A nanobody against an ABM domain-containing protein

The surface this binder covers has two parts, the side of a helix and a neighboring stretch of strand with the loop leading into it. It belongs to an ABM domain-containing protein from Alphaproteobacteria, and the binder is a nanobody of 125 residues. All structures and outcomes described here are computed, and none has been measured.

Target sequence, possibly one domain of the protein: MDDQTLEIVTFKTVSDASPDAVLVAGQGILPWLHAQPGFLSRHLGQAEDGQWVDCVRWETKADAFAAADAIMSAPGAAAFMGVIEPGSVVMRHYHVTLAA

Starting nanobody: QVQLQESGGGLVQAGGSLRLSCAASGRTSEMENTGWFRQAPGKEREFVAAISRIFGSTKYVDSVKGRFTISRDNSKNTVYLEMNSLKPEDTAVYYCGANEEYRSDFDLAGIYDYWGQGTQVTVSS

The two are predicted to dock like this:
Amino acid sequence: MDDQTLEIVTFKTVSDASPDAVLVAGQGILPWLHAQPGFLSRHLGQAEDGQWVDCVRWETKADAFAAADAIMSAPGAAAFMGVIEPGSVVMRHYHVTLAA
Amino acid sequence: QVQLQESGGGLVQAGGSLRLSCAASGRTSEMENTGWFRQAPGKEREFVAAISRIFGSTKYVDSVKGRFTISRDNSKNTVYLEMNSLKPEDTAVYYCGANEEYRSDFDLAGIYDYWGQGTQVTVSS
């Protein structure tokens, strides 16, 4: 039934990356993401303190992990990684138990 | 929970090689980062090498670059540290640590939640 997985990534950006530059870079991987098996949705947001969150929902944990294995070779990945402050990335996967 | 057991330590002459193993059991599908740290008597535990599961990326302390290689065998839930060209300065108890979430600062001991009991490496001159 539903081993849907919520992938939550938080990060900070390099000091000269504007929010618009981060948005553009984040948009650059969308065509690749839409092509990944099990991709359901993505929400990219920023908190008032400047921290970003990238939330992706997958049909299964296996789908999320397969995409993570492949993303470093995805078109646009280098540009997106380039706006992220090294050492700031935290990623965790959650089994979805309630969706409304 | 994850349980970690180090093995492969021992006594070796300078210039020699050892392979350490960090075998994981329990909820191993939750492991993201695995790192090797070492501690000589009277010193703080220091970073040696680490590997991320999700990206396969590695980090090494400068003093071991080119001599040590970290790798993972997911079929055995085991992370290895191949140590070549060993020096007396490498003498320490080697610990493996693991945590459940990916963190890009995985060279910091403070991010690790689970630790093994350690394996002694002694390099004689």

Numbering runs sequentially along each chain and follows no antibody scheme. At the start, the binder's CDR2 loop lays Arg53, Ile54 and Phe55 against the target's Phe65, Ala68 and Met91, respectively. Its CDR3 loop, from Glu100 to Asp105, runs along the target from Arg92 back to Gly87. Each trial edits the best design so far, the incumbent, and is compared with it.

Trial 1 is R103V, and predicted binding after this edit is sharply reduced. The binder's Arg103 rests against the target's Val90, whereas the valine variant has no reliable docked position. Arginine has a long hydrocarbon stem beneath its charge, and a short, branched side chain may be unable to replace it.

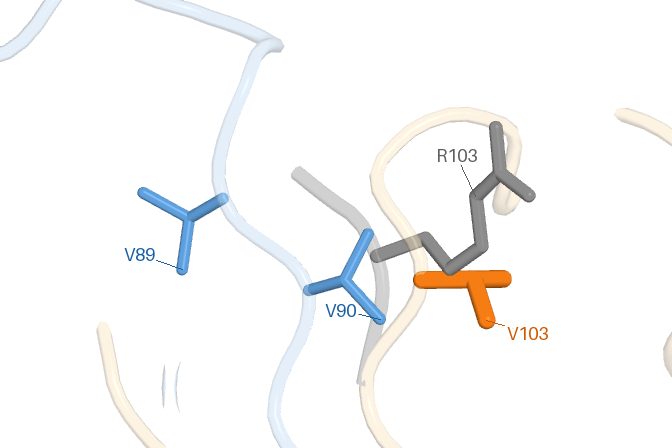
R103V beside the target's Val89 and Val90, with the old side chain in gray, the new one in orange and target residues in blue. Each close-up shows one of several predicted models, with close polar atoms joined by dashes; the description keeps to bonds found in a majority of the models.

Trial 2 combines F55I, Y102E and S104G, which shift predicted binding very unfavorably. In the incumbent, Phe55 and Tyr102 both touch the target's Met91. Tyr102 also touches Val89 and pairs its backbone with that of Met91, while Ser104 hydrogen-bonds to the target backbone from Gly87 to Val89. The variant cannot be placed with confidence. Losing aromatic rings and bringing a charge to a greasy patch could both be costly, but the edits cannot be judged separately.

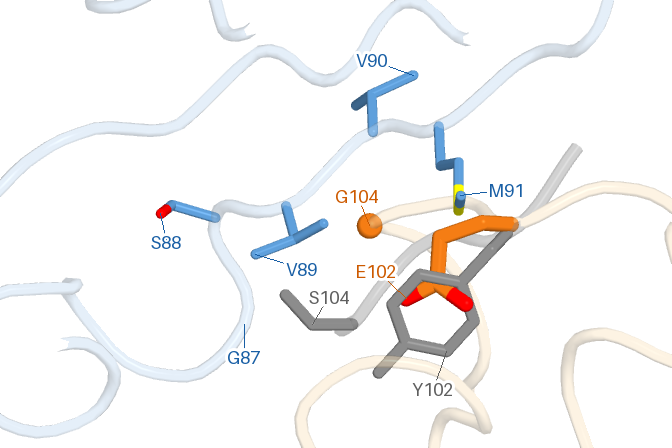
Y102E and S104G with the target's Gly87 through Met91.

Trial 3 is Y102G, and in silico its affinity declines relative to the incumbent. Glycine could in principle keep the backbone hydrogen bond to the target's Met91, yet no dependable complex emerges. The tyrosine side chain, lying over Val89 and Met91, probably helps hold that pairing in place.

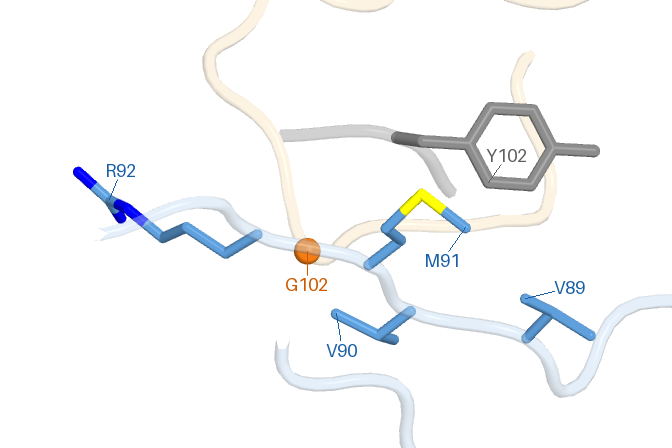
Y102G laid onto the incumbent's pose, near the target's Val89 through Arg92.

Trial 4 makes R103L, and the computed outcome is negative for binding. Leucine is a natural partner for a residue like the target's Val90, but it leaves the binder's placement uncertain. With both valine and leucine falling short, the position seems to need arginine's reach or its polar tip.

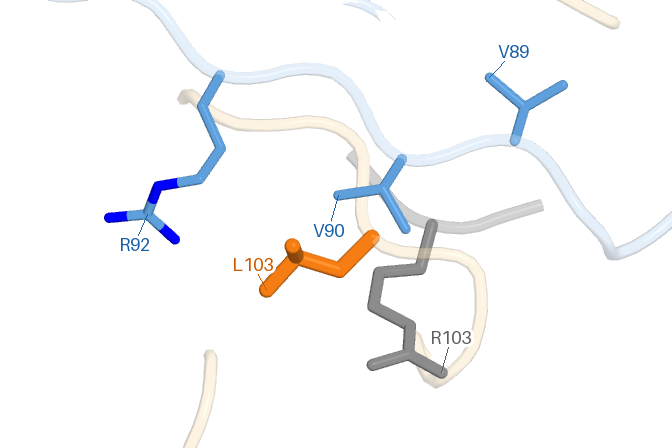
R103L near the target's Val89, Val90 and Arg92.

Trial 5 brings I54L, R103T and S104N, and the predicted verdict is strongly destabilizing for binding. The original residues meet the target at Ala68, Val90 and Gly87 through Val89, respectively, and the variant has no trustworthy pose. Shortening residue 103 again is a plausible cause, although the other edits may contribute.

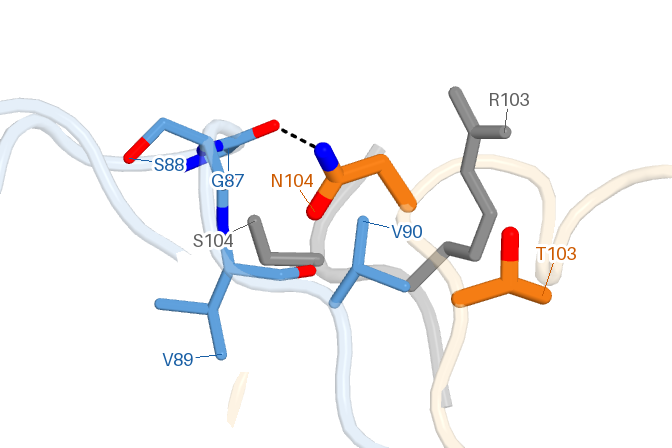
S104N and R103T beside the target's Gly87 through Val90.

Trial 6 pairs I54L with D105Q, and this variant, set against the incumbent, is a weaker predicted binder. Ile54 sits on the target's Ala68 and Asp105 on Gly87, and the docking becomes unclear once they are replaced. One edit moves a branch point, while the other lengthens a side chain and removes its charge. Either could matter.

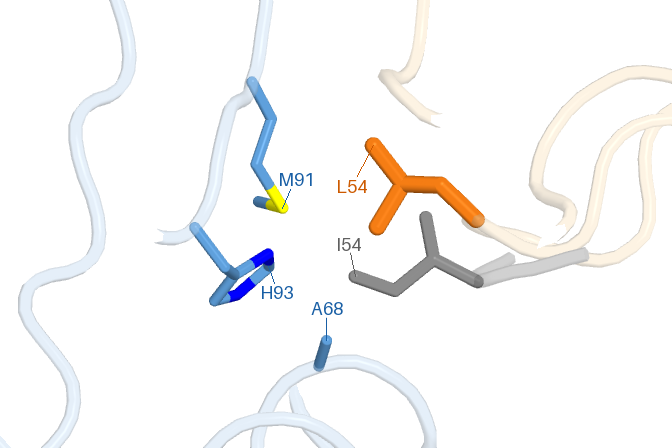
I54L among the target's Ala68, Met91 and His93.

Trial 7 is Y102F, after which predicted binding is reduced. Phenylalanine keeps a ring to offer the target's Val89 and Met91, yet the complex is no longer well defined. Only the hydroxyl is gone, and the known contacts do not explain its importance. Even so, a ring alone appears insufficient here.

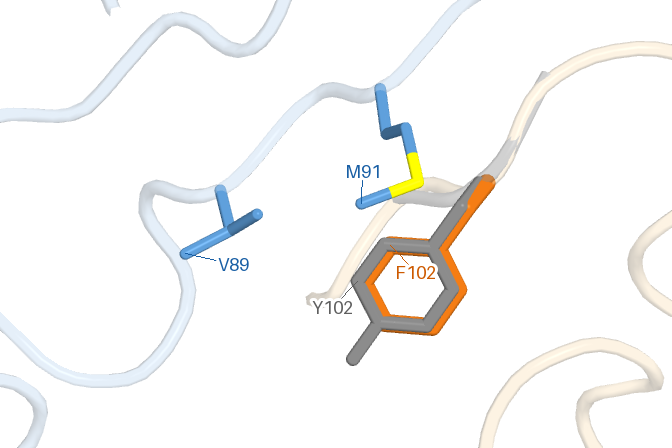
Y102F next to the target's Val89 and Met91.

Trial 8 places D105E in the incumbent and unfavorably shifts modelled binding. Asp105 touches the target's Gly87, while the glutamate variant finds no settled position. Since the charge is unchanged, the extra length may suit this part of the loop poorly.

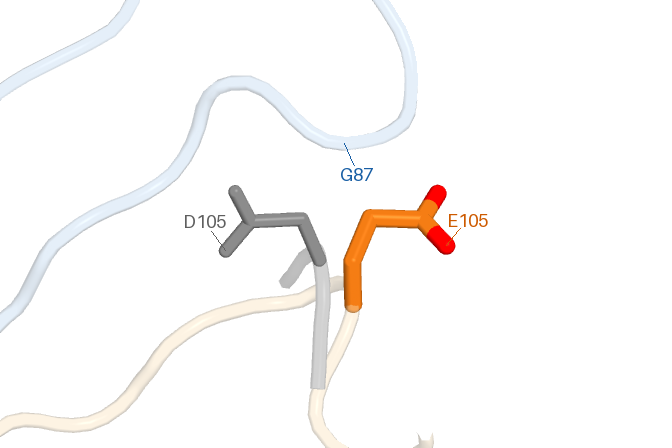
D105E beside the target's Gly87.

Trial 9 combines E32L, S104G and A109E, and in silico affinity falls below the incumbent's. The binder's Glu32, in CDR1, only grazes the target's Phe65, Ser104 bonds to the backbone from Gly87 to Val89, and Ala109 has no lasting contact. The variant yields no reliable complex, so the loss cannot be traced to any one edit.

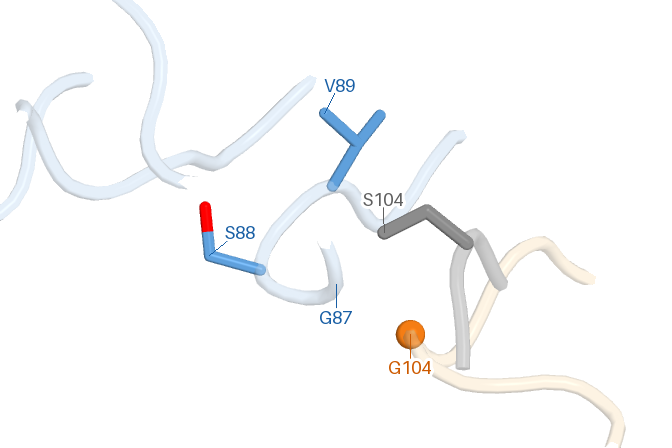
S104G laid onto the incumbent's pose, with the target's Gly87, Ser88 and Val89.

Trial 10 is G110S, and the computed outcome is about flat for binding. Neither glycine nor serine at this CDR3 position stays in touch with the target, which fits the lack of effect. The incumbent stands.

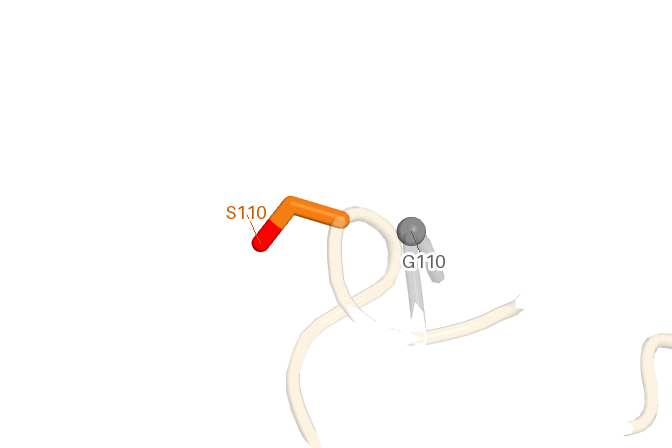
G110S, with no target residue close enough to be drawn.

Trial 11 makes S104N alone, and the prediction is that it destabilizes binding. Ser104 nestles against the target's Gly87 and Val89 and pairs its backbone with Val89. With asparagine, the binder cannot be confidently docked. The larger amide may crowd a place where the two backbones need to come close.

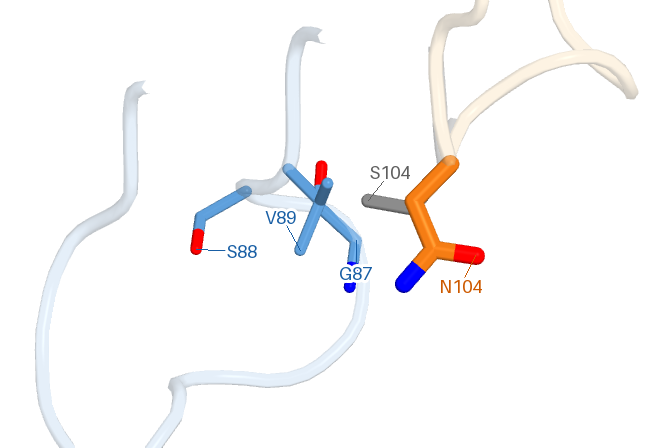
S104N against the target's Gly87, Ser88 and Val89.

Trial 12 is E101V, and this variant is a stronger predicted binder than the incumbent. Glu101 lies against the target's Val90 and Arg92, whereas valine keeps only Arg92. The neighboring binder residue, Glu100, also loses its salt bridge to Arg92, so the contacts alone do not explain the gain. Valine favors an extended backbone and may steady CDR3 along the target strand while resting on the arginine's stem. E101V is carried forward in the new incumbent.

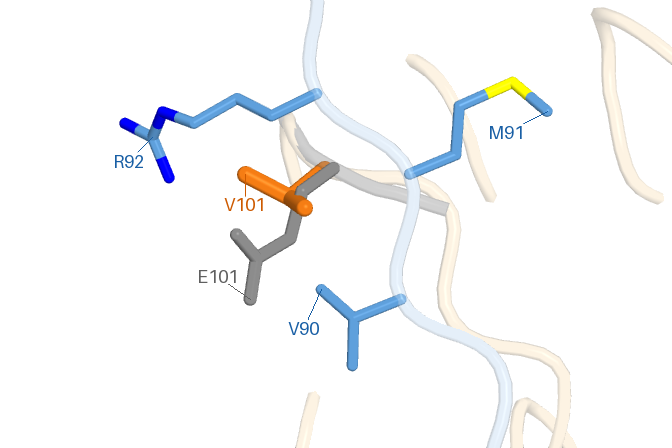
E101V with the target's Val90, Met91 and Arg92.

Trial 13 introduces R53K, I54S and F55D, and predicted binding drops steeply. In this incumbent, Arg53 touches the target's Phe65, Ile54 touches Phe65 and Ala68, and Phe55 touches Ala68 and Met91. No credible pose survives the edits. Serine and aspartate are small and polar, and likely poor partners for this hydrophobic surface, though lysine's share in the loss is unknown.

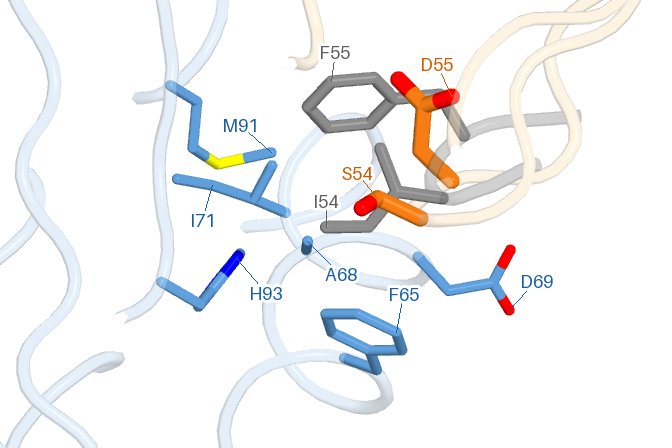
I54S and F55D facing target residues that include Phe65, Ala68, Ile71 and Met91.

Trial 14 places E32L, N33I and S104G in the incumbent, and they favorably shift predicted binding. Leu32 settles on the target's Phe65, where Glu32 has no persistent contact in the incumbent. Residue 33 stays clear of the target before and after. Gly104 gives up serine's side-chain interactions but keeps the backbone hydrogen bond to Val89.

The surrounding interface adjusts as well. The binder's Glu30 reaches Phe65, Arg53 forms a salt bridge with the target's Asp69, and Ile54 trades Phe65 for Met91. Phe55 leaves Ala68, and Asp105 leaves Gly87. Covering an aromatic ring with leucine is a reasonable source of the gain, but no edit is isolated. E32L and S104G also appear in trial 9, so the different result may reflect the absence of A109E or the presence of N33I or E101V. All three edits pass into the new incumbent.

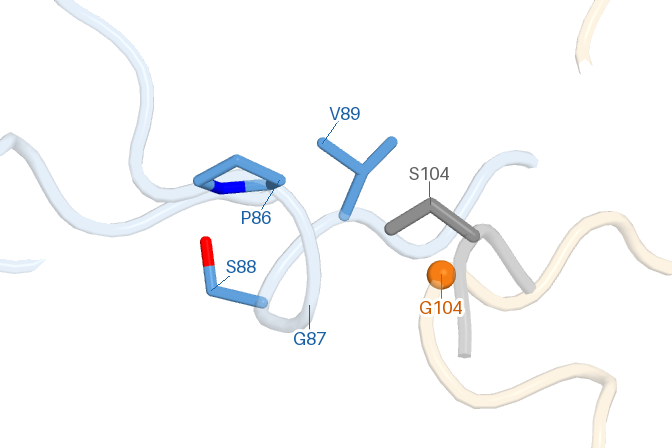
S104G alongside the target's Pro86 through Val89.

Trial 15 pairs E30D with I111V, and in silico affinity improves over the incumbent. Glu30 lies on the target's Phe65, while the shorter Asp30 meets Lys61 and forms a salt bridge with it. Residue 111 makes no regular target contact in either form. Giving the acid a positively charged partner is the likelier explanation, although an indirect effect of Val111 cannot be excluded. Both edits are kept, and this variant becomes the incumbent.

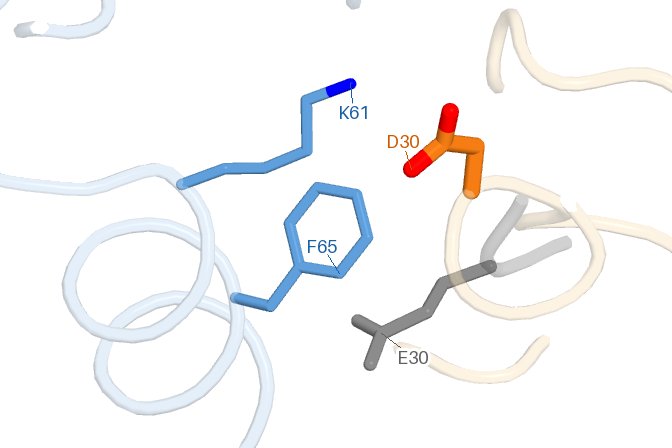
E30D near the target's Lys61 and Phe65.

Trial 16 combines L32M and G104N, and the computed outcome is strongly negative for binding. Met32 still touches the target's Phe65, but the binder's Asp30 loses its salt bridge to Lys61 and moves onto Phe65. Asn104 touches Gly87 and lacks glycine's backbone hydrogen bond to Val89. Together with trial 11, this suggests that asparagine hinders the backbone pairing, though methionine may add to the damage.

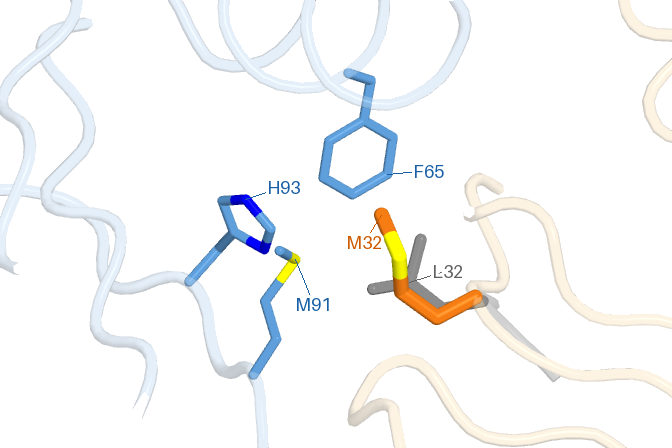
L32M with the target's Phe65, Met91 and His93.

Trial 17 makes F55Y, V101W and Y102I, and the predicted verdict is heavily destabilizing for binding. In the incumbent, Phe55 now lies on the target's Ile71 and Met72, Val101 on Arg92, and Tyr102 on Val89, with its backbone bonded to Met91. The variant has no convincing placement. Replacing Tyr102 is suspect given the earlier trials, but the added hydroxyl at 55 and the bulk at 101 could also interfere.

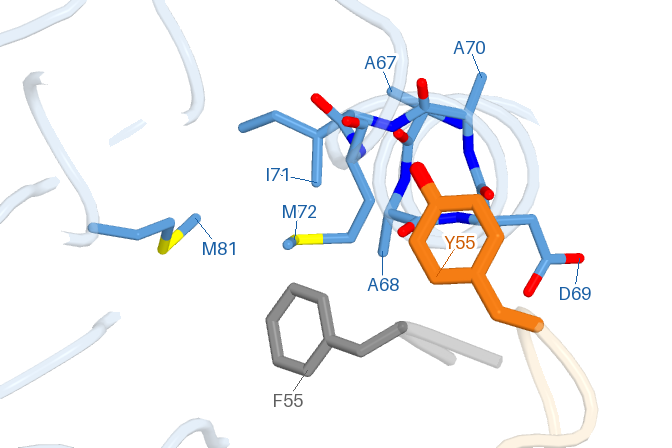
F55Y laid onto the incumbent's pose, near target residues that include Ala68, Ile71, Met72 and Met81.

The best design overall is the one from trial 15, carrying E30D, E32L, N33I, E101V, S104G and I111V. It is predicted to bind far better than the starting nanobody, and its modelled interface is moderately confident.

Final nanobody: QVQLQESGGGLVQAGGSLRLSCAASGRTSDMLITGWFRQAPGKEREFVAAISRIFGSTKYVDSVKGRFTISRDNSKNTVYLEMNSLKPEDTAVYYCGANEVYRGDFDLAGVYDYWGQGTQVTVSS

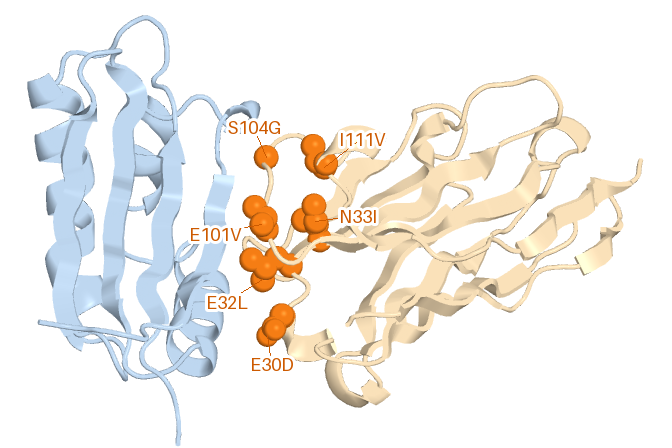
The whole final complex, with the target in pale blue, the binder in pale orange and the side chains that differ from the start as orange spheres.

Along the target's strand and adjoining loop, the predictions favor a CDR3 that pairs backbone to backbone with Met91 and Val89, through binder positions 102 and 104. They favor tyrosine at 102, where even phenylalanine falls short, and a small residue at 104, glycine or serine. Valine is preferred to glutamate at 101, against the target's Arg92. Arginine at 103, on Val90, does better than the replacements tried, even though it ends up near the like charge of Arg92. At 105, aspartate is preferred to glutamate.

On the helical side, the predictions favor hydrophobic cover, with the binder's Leu32 and Arg53 on Phe65, Ile54 on Ala68 and the adjacent Met91, and Phe55 on Ile71 and Met72. A short acid at 30 complements the target's Lys61. These preferences rest on grouped edits and are less certain. The changes to avoid, according to the predictions, are replacing Tyr102, putting a short hydrophobic side chain at 103 or asparagine at 104, and making the hydrophobic tip of CDR2 small and polar.